Reading a nanobody interface on a carrier domain, one substitution at a time

The target is a carrier domain-containing protein from Eubacteriales. Carrier domains are small helical proteins, and a conserved serine typically holds the flexible arm that carries their cargo. The binder is a nanobody. The site poses a mixed chemical problem: a greasy patch of leucine, valine and alanine side chains lies beside several acidic residues, so a binder must bury hydrophobic surface while answering negative charge. Every effect below comes from comparing the interface scores that a structure prediction model gives; structures and outcomes alike are computed, not measured.

Target sequence: MTDQKLEIKKKLHEIFSSVLERDIDFGELDVESGILEKFHIDSLIALQIIVRIEQDFGIVIEDDNVAVEILDSFNKAVEFISENQQVHEMR

Starting nanobody sequence: QVQLQESGGGLVQPGGSLRLSCAASGRPGRHYIMSWFRQAPGKEREFVATAVELLDETFYADSVQGRFTVSRDNAKNTVYLQMNSLKPEDTAVYYCAIEILDPYEGTSEYWGQGTQVTVSS

Predicted starting complex, target first:
């Protein structure tokens, strides 16, 4: 895992913990899928997390299907953010 | 810079139905929540219902669950509230509200002027 991807995971952990208002162990979030169900994330909470991700990483998530996918999987979220941050920073 | 226009309020007998609508003018962006609230005389304003596009979910206050249905027309930035089996206790001014969540400009909240619903007994 690169330093960039580790930093992304740390920020994601902070975002989820903040929006959920819980002290969440990092290992509970670093799973391949099932985050939405595990933490009972409804659409109001999901929207807050997505907006925070866009804000904190300076990216845009235009597709609701992508938004749902990255909310449910930290690994997919890290890959999406890593790819979209590089394009944003090159602009 | 979003304006809300409510319509559909009126006087109805107990057991009757009304359909409220609220259209947002302007450009609310990609992330927003449109909700219905109501305020009865002498009471605090209370949440009634909302429909959220992400995950396609709806939420209702306990007092209206099963009688009211909220829906959205995203192309028109419009939210609807179908009110069935109306009771005198539903008498209130119904407000449409929009919460716009912009990752760079922050959260903005706008309210309509309200529409009166009166359920006569």
């Amino acid at each position: 895992m690169t330093d960039q991807k580790l930093e992304i995971k740390k920020k994601l952990h902070e975002i989820f913990s903040s929006v959920l208002e819980r002290d969440i162990d990092f290992g509970e979030l670093d799973v391949e899928s099932g985050i939405l169900e595990k933490f009972h994330i409804d659409s109001l909470i999901a929207l807050q997390i997505i907006v925070r991700i866009e804000q904190d990483f300076g990216i845009v998530i235009e597709d609701d299907n992508v938004a749902v996918e990255i909310l449910d999987s930290f690994n997919k979220a890290v890959e999406f953010i890593s790819e979209n941050q590089q394009v944003h920073e090159m602009r | 810079q979003v304006q809300l226009q409510e319509s559909g309020g009126g006087l109805v007998q107990p057991g009757g139905s009304l359909r409220l609508s609220c259209a947002a003018s302007g450009r609310p962006g990609r992330h927003y929540i449109m909700s219905w609230f109501r305020q009865a005389p002498g009471k605090e304003r209370e949440f009634v219902a909302t429909a959220v596009e992400l995950l396609d979910e709806t939420f209702y206050a306990d007092s209206v669950q099963g009688r009211f249905t909220v829906s959205r027309d995203n192309a028109k930035n419009t939210v609807y509230l179908q009110m069935n089996s109306l009771k005198p206790e539903d008498t209130a001014v119904y407000y449409c509200a929009i919460e716009i969540l912009d990752p760079y400009e922050g959260t903005s909240e706008y309210w309509g002027q309200g529409t009166q619903v009166t359920v006569s007994s």

Numbering runs sequentially along each chain. In the starting model, the first binding loop (CDR1) places Arg30 and His31 against the target's Glu54 and Ile33 against its Leu44 and Leu47. The second (CDR2) supplies most contacts, through residues 52 to 59. The third (CDR3) contributes Pro103, beside the target's Val51, Glu54 and Gln55. Each variant is compared with the template, the best design so far, and replaces it only if predicted binding improves.

1. The first variant carries p.Leu55Ile in CDR2. Predicted binding is greatly reduced, and the template stays. In the template, Leu55 rests against the target's Ser43 and Val68. For the variant, the model settles on no reliable placement, so there are no new contacts to read. Isoleucine is as greasy as leucine but branches closer to the backbone, so the shape of the side chain probably matters here.

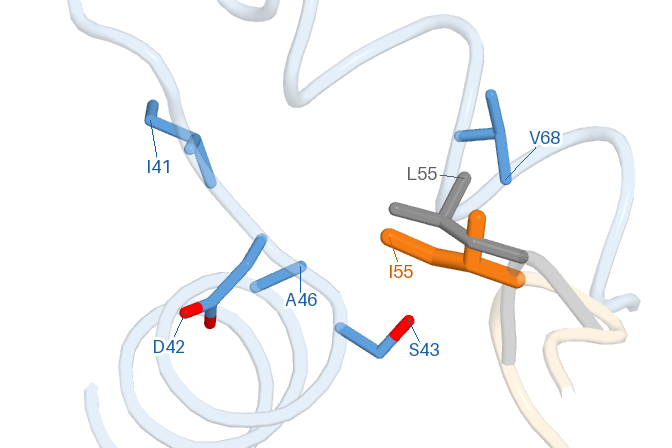
Close-up of p.Leu55Ile, with the old side chain in gray, the new one in orange and the target's Ile41, Asp42, Ser43, Ala46 and Val68 in blue. Throughout, dashed lines are the polar contacts of just the one model drawn; the discussion ignores those that don't recur across predictions.

2. This variant combines p.Glu57Gln in CDR2 with p.Glu109Leu in CDR3. It is favored by the calculation, and both substitutions pass into the template. Residue 57 keeps the same contacts: it touches the target's Asp42 and Ser43 and hydrogen-bonds to Ser43's side chain and backbone. Residue 109 has no steady target contact before or after. Losing a negative charge beside Asp42 may help, but the pair is not separated, so neither substitution can claim the gain.

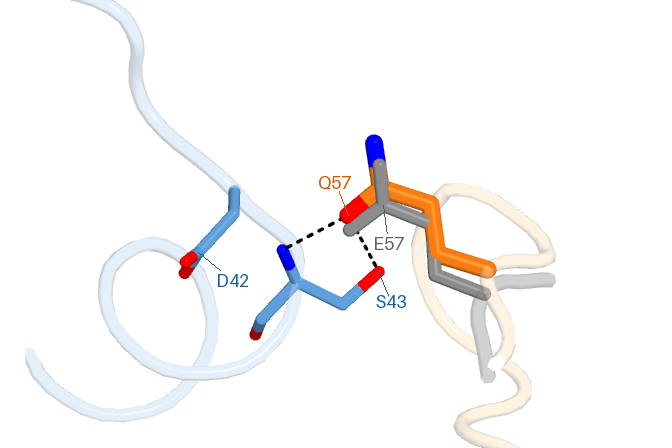
Close-up of p.Glu57Gln with the target's Asp42 and Ser43.

3. Next comes p.Leu55Phe. Computed binding goes down, and the template is kept. Phe55 actually touches more of the target than Leu55 does, adding Leu36 and Ala46 to Asp42, Ser43 and Val68. Elsewhere, though, Leu54 loses its backbone hydrogen bond to Ser43, and Phe59 loses its contact with the same residue. The larger ring probably gains its own contacts at its neighbors' expense.

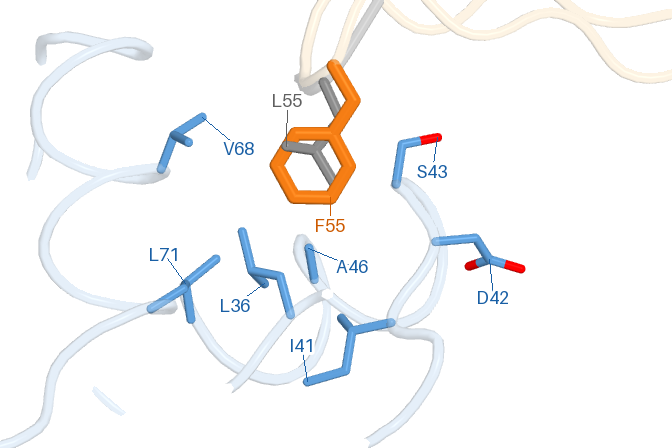
Close-up of p.Leu55Phe with the target's Leu36, Ile41, Asp42, Ser43, Ala46, Val68 and Leu71.

4. Here p.Glu53Lys is tested alone in CDR2. Predicted binding is improved, and Lys53 joins the template. Glu53 sits close to the target's Asp64, two negative charges facing each other. Lys53 lies against the same aspartate and forms a salt bridge with it. Replacing repulsion with attraction is the likely reason, and no other substitution clouds the comparison.

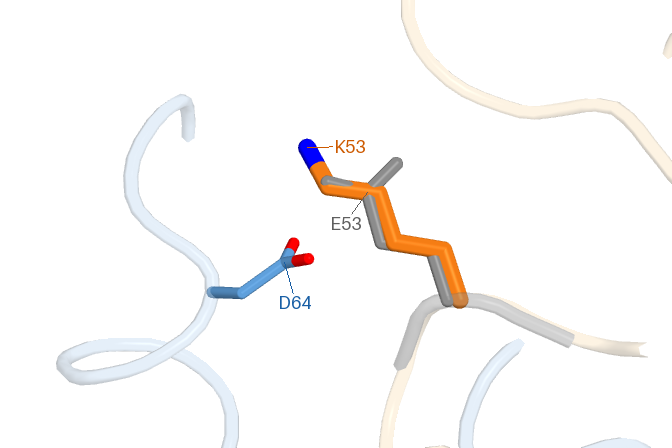
Close-up of p.Glu53Lys with the target's Asp64.

5. This variant pairs p.Gln57Ser with p.Leu101Val in CDR3. It is strongly disfavored by the calculation, so the template stands. Gln57 held Asp42 and Ser43, with two hydrogen bonds to the latter; Ser57 only grazes Ser43. Val101 rests on the target's Val51, where Leu101 made just light contact with Leu47 and Val51. Serine is probably too short to do glutamine's job, although the two effects are not separated.

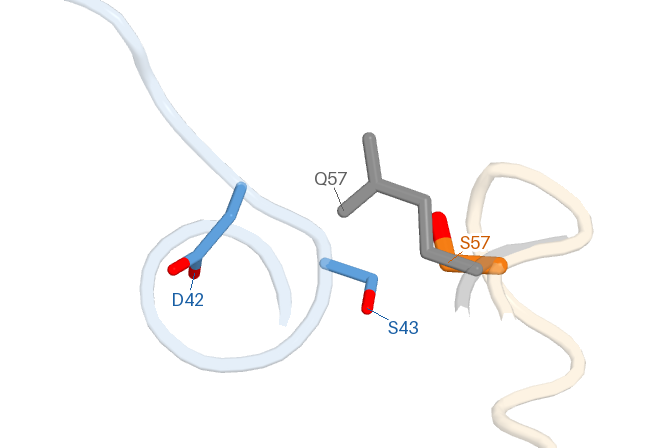
Close-up of p.Gln57Ser with the target's Asp42 and Ser43.

6. Two substitutions, p.Phe59Leu in CDR2 and p.Pro103Thr in CDR3, are made together. The variant is predicted to diminish binding severely, and the template is unchanged. Phe59 covers the target's Asp42, Ser43 and Leu44, whereas Leu59 keeps only Leu44. Thr103 retains the backbone hydrogen bond to Gln55 but gives up Val51 and Glu54. Both sites lose contact surface, which may explain the drop without dividing the blame.

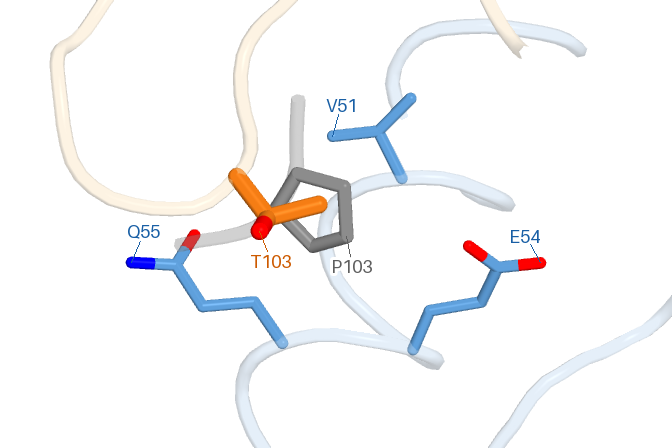
Close-up of p.Pro103Thr with the target's Val51, Glu54 and Gln55.

7. Position 57 is now changed alone, by p.Gln57Lys. Computed binding goes down sharply, and Gln57 remains in the template. Lys57 still touches Ser43 but loses Asp42 and both hydrogen bonds to Ser43. A positive charge near an aspartate might look attractive, yet here it does not appear to make up for the lost hydrogen bonds.

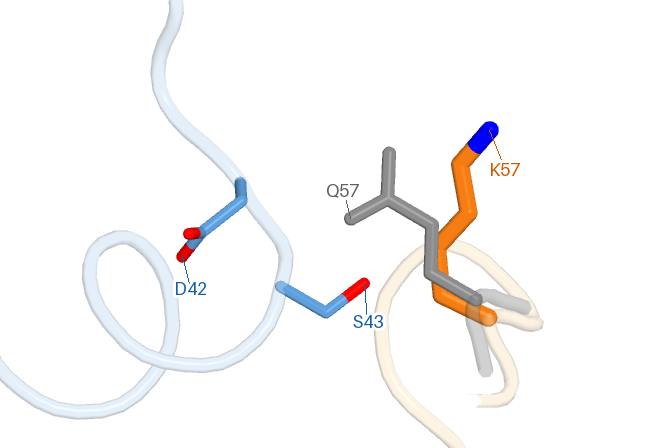
Close-up of p.Gln57Lys with the target's Asp42 and Ser43.

8. This variant joins p.Leu54Ser and p.Gln57Leu, both in CDR2. Predicted binding is greatly reduced, leaving the template as it was. Leu54 touches the target's Ala46, Leu47 and Asp64, and its backbone hydrogen-bonds to Ser43; Gln57 grips Ser43 as before. The variant has no dependable modelled placement. The pair puts a polar group where grease was and grease where a polar group was, a plausible but unseparated cause.

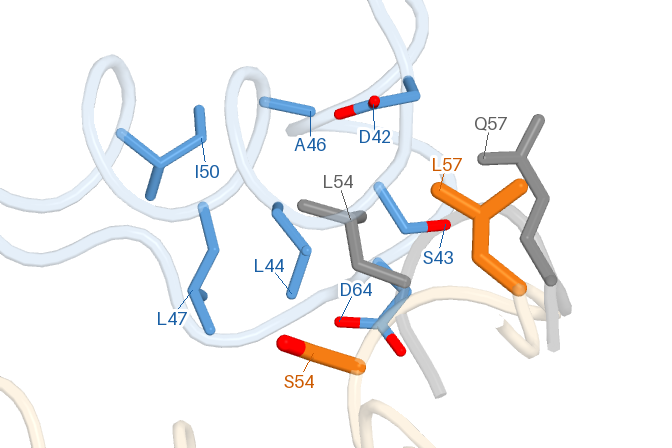
Close-up of p.Leu54Ser and p.Gln57Leu, laid onto the earlier design's pose, with the target's Asp42, Ser43, Leu44, Ala46, Leu47, Ile50 and Asp64.

9. In this variant p.Gln57Lys returns, accompanied by p.Pro103His. The calculation disfavors it heavily, and the template holds. Lys57 again keeps only Ser43. His103 finds a new partner, touching and hydrogen-bonding to the target's Arg52, and keeps the backbone hydrogen bond to Gln55, but it leaves Val51 and Glu54. Since Lys57 alone is already predicted to be very costly, the histidine's own effect stays unknown; it evidently does not rescue the design.

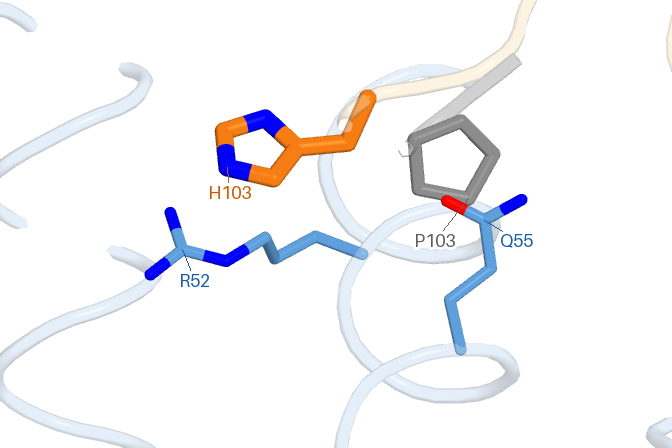
Close-up of p.Pro103His, with the old binder laid onto the new pose, and the target's Arg52 and Gln55.

10. The substitutions here are p.Tyr32Asn in CDR1 and p.Gln57Glu in CDR2. Predicted binding is reduced, and neither is carried forward. Residue 32 only brushes the target's Leu47 before and after. Glu57 keeps both hydrogen bonds to Ser43 but loses contact with Asp42, and Leu54's backbone hydrogen bond to Ser43 also disappears. A negative charge returning near Asp42 may contribute, though Asn32 cannot be excluded.

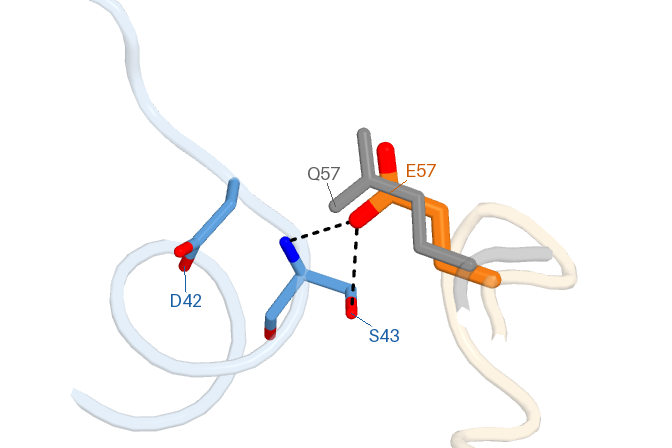
Close-up of p.Gln57Glu with the target's Asp42 and Ser43.

11. Now p.Gln57Leu is paired with p.Pro103Ser. The variant is predicted to weaken binding drastically, so the template survives. Gln57's hydrogen bonds to Ser43 and Pro103's contacts with Val51, Glu54 and Gln55 are both at stake, but the model offers no trustworthy placement from which to read their replacements. Leucine cannot form side-chain hydrogen bonds, which is one probable factor; serine's share is unresolved.

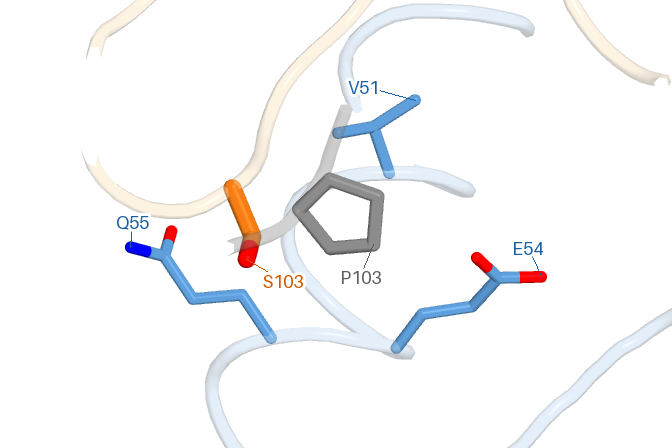
Close-up of p.Pro103Ser, laid onto the earlier design's pose, with the target's Val51, Glu54 and Gln55.

12. This variant carries p.Ile33Val in CDR1 and p.Leu54Phe in CDR2. Computed binding falls steeply, and the template is retained. Val33 touches Leu44 instead of Leu47. Phe54 keeps Ala46 and Asp64 and reaches Ala67, Val68 and Leu71, but loses Leu47 and the backbone hydrogen bond to Ser43. The bulkier ring probably disturbs the loop's fit, though the valine may share responsibility.

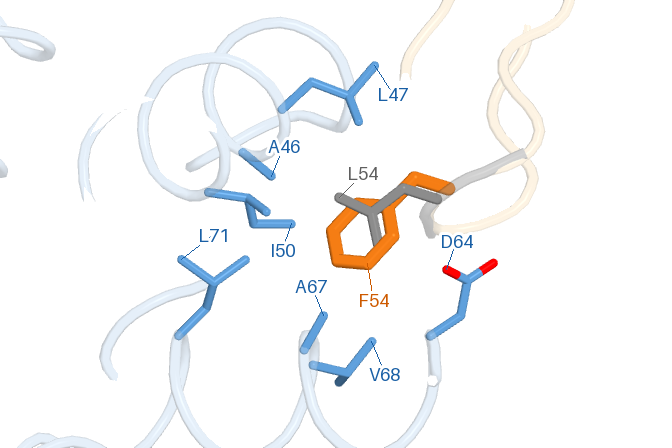
Close-up of p.Leu54Phe with the target's Ala46, Leu47, Ile50, Asp64, Ala67, Val68 and Leu71.

13. Here p.Phe59Leu stands alone. It is disfavored by the calculation, plainly rather than drastically, and Phe59 stays in the template. The phenylalanine covers Asp42, Ser43 and Leu44; the leucine makes only slight contact with Leu44. Leucine is greasy too, so the smaller, non-aromatic side chain probably just covers too little surface.

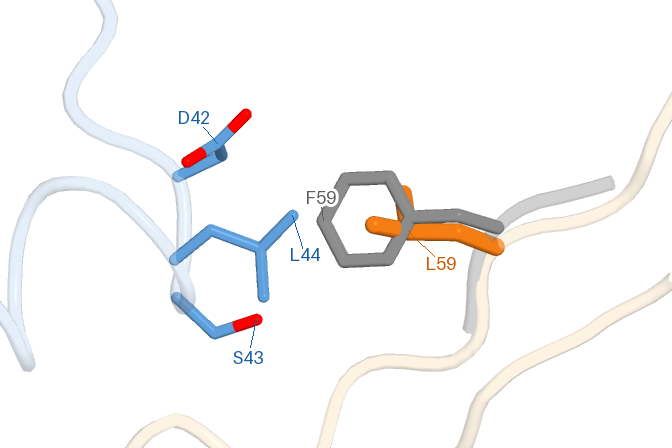
Close-up of p.Phe59Leu with the target's Asp42, Ser43 and Leu44.

14. Two CDR2 substitutions, p.Leu55His and p.Phe59Ser, are combined. Predicted binding drops by a large margin, and the template remains. Leu55 touches Ser43, Ala46 and Val68, while Phe59 covers Asp42, Ser43 and Leu44. No convincing placement emerges for the variant. Both replacements are more polar than the originals, which likely suits this partly greasy surface poorly, but their effects cannot be told apart.

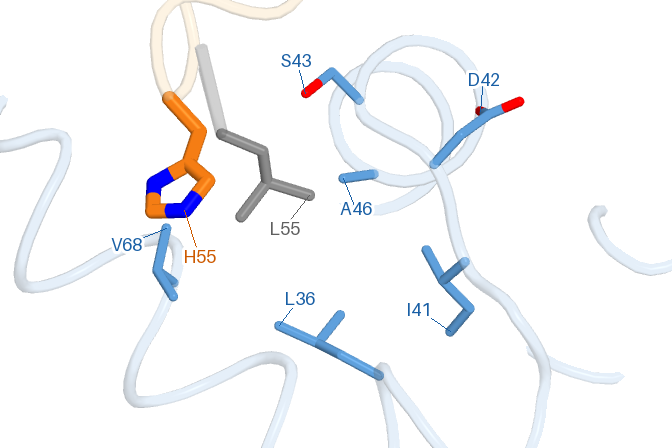
Close-up of p.Leu55His with the target's Leu36, Ile41, Asp42, Ser43, Ala46 and Val68.

15. In CDR1, p.Arg30Tyr is tried by itself. Predicted binding is essentially unchanged, so the template keeps Arg30. The arginine forms a salt bridge with the target's Glu54 and touches Val60 and Glu62. Tyr30 gives these up except for Glu62, to which it hydrogen-bonds, while His31 gains a hydrogen bond to the backbone of Ile61. The new hydrogen bonds may roughly offset the lost salt bridge.

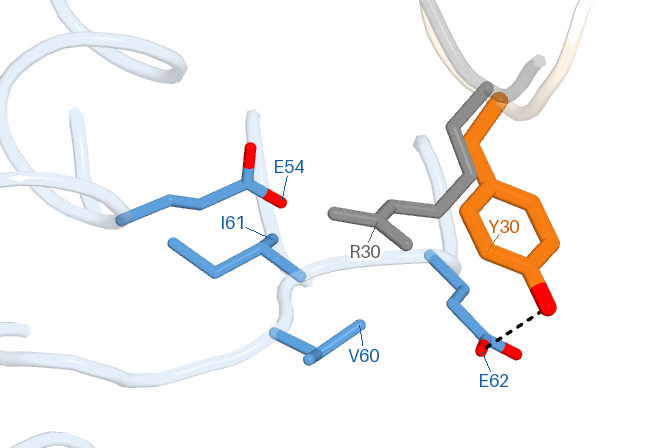
Close-up of p.Arg30Tyr with the target's Glu54, Val60, Ile61 and Glu62.

16. This variant brings together p.Tyr32Glu and p.Phe59Leu. Predicted binding is very much reduced, and the template is not replaced. Glu32, like Tyr32, only brushes Leu47, while Leu59 keeps Leu44 but loses Asp42 and Ser43. The fall is larger than for p.Phe59Leu alone, which suggests that a negative charge at position 32 adds harm, although the contacts do not show how.

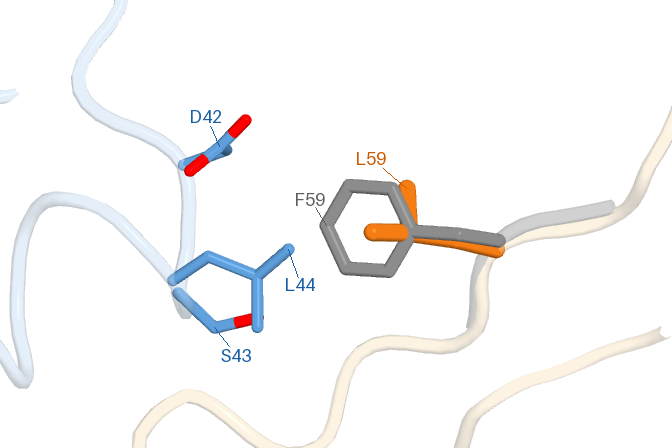
Close-up of p.Phe59Leu with the target's Asp42, Ser43 and Leu44.

The overall best design is therefore the template set by variant 4, which carries p.Glu57Gln, p.Glu109Leu and p.Glu53Lys. Its predicted binding is far better than the starting design's.

Best design sequence: QVQLQESGGGLVQPGGSLRLSCAASGRPGRHYIMSWFRQAPGKEREFVATAVKLLDQTFYADSVQGRFTVSRDNAKNTVYLQMNSLKPEDTAVYYCAIEILDPYEGTSLYWGQGTQVTVSS

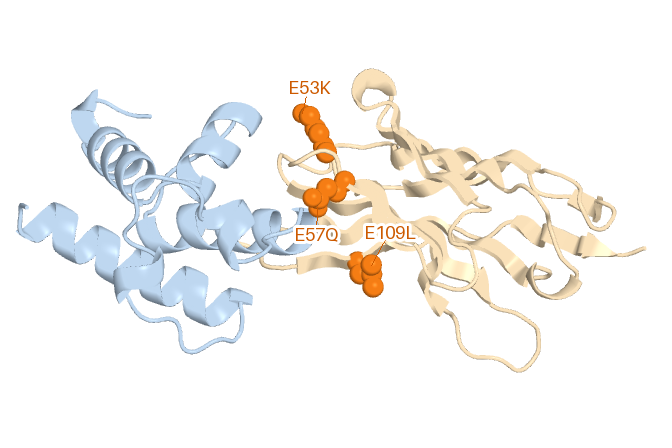
The whole final complex, with the target in pale blue, the binder in pale orange and the side chains that differ from the start as orange spheres.

What this target wants from a binder, as the predictions have it, is a CDR2 that pairs greasy and polar side chains precisely. Position 53 favors a positive charge facing Asp64; a negative one there is best avoided. Position 57 favors glutamine, which reaches Asp42 and hydrogen-bonds to Ser43. Lysine alone is strongly disfavored, and serine, leucine and glutamate also fare worse, though only alongside other substitutions.

Position 55 favors leucine itself: isoleucine and phenylalanine each lower predicted binding, so greasiness alone is not enough. Position 59 favors a broad aromatic ring over Asp42, Ser43 and Leu44, and leucine falls short. Leucine at position 54 and proline at position 103 look worth keeping, but their replacements were always tested in company, so that advice is tentative. Position 30 is more forgiving, since arginine and tyrosine come out about equal by different contacts. The broader lesson is that reaching more target residues does not guarantee better predicted binding: matching charge and preserving neighboring contacts appear to matter as much as size.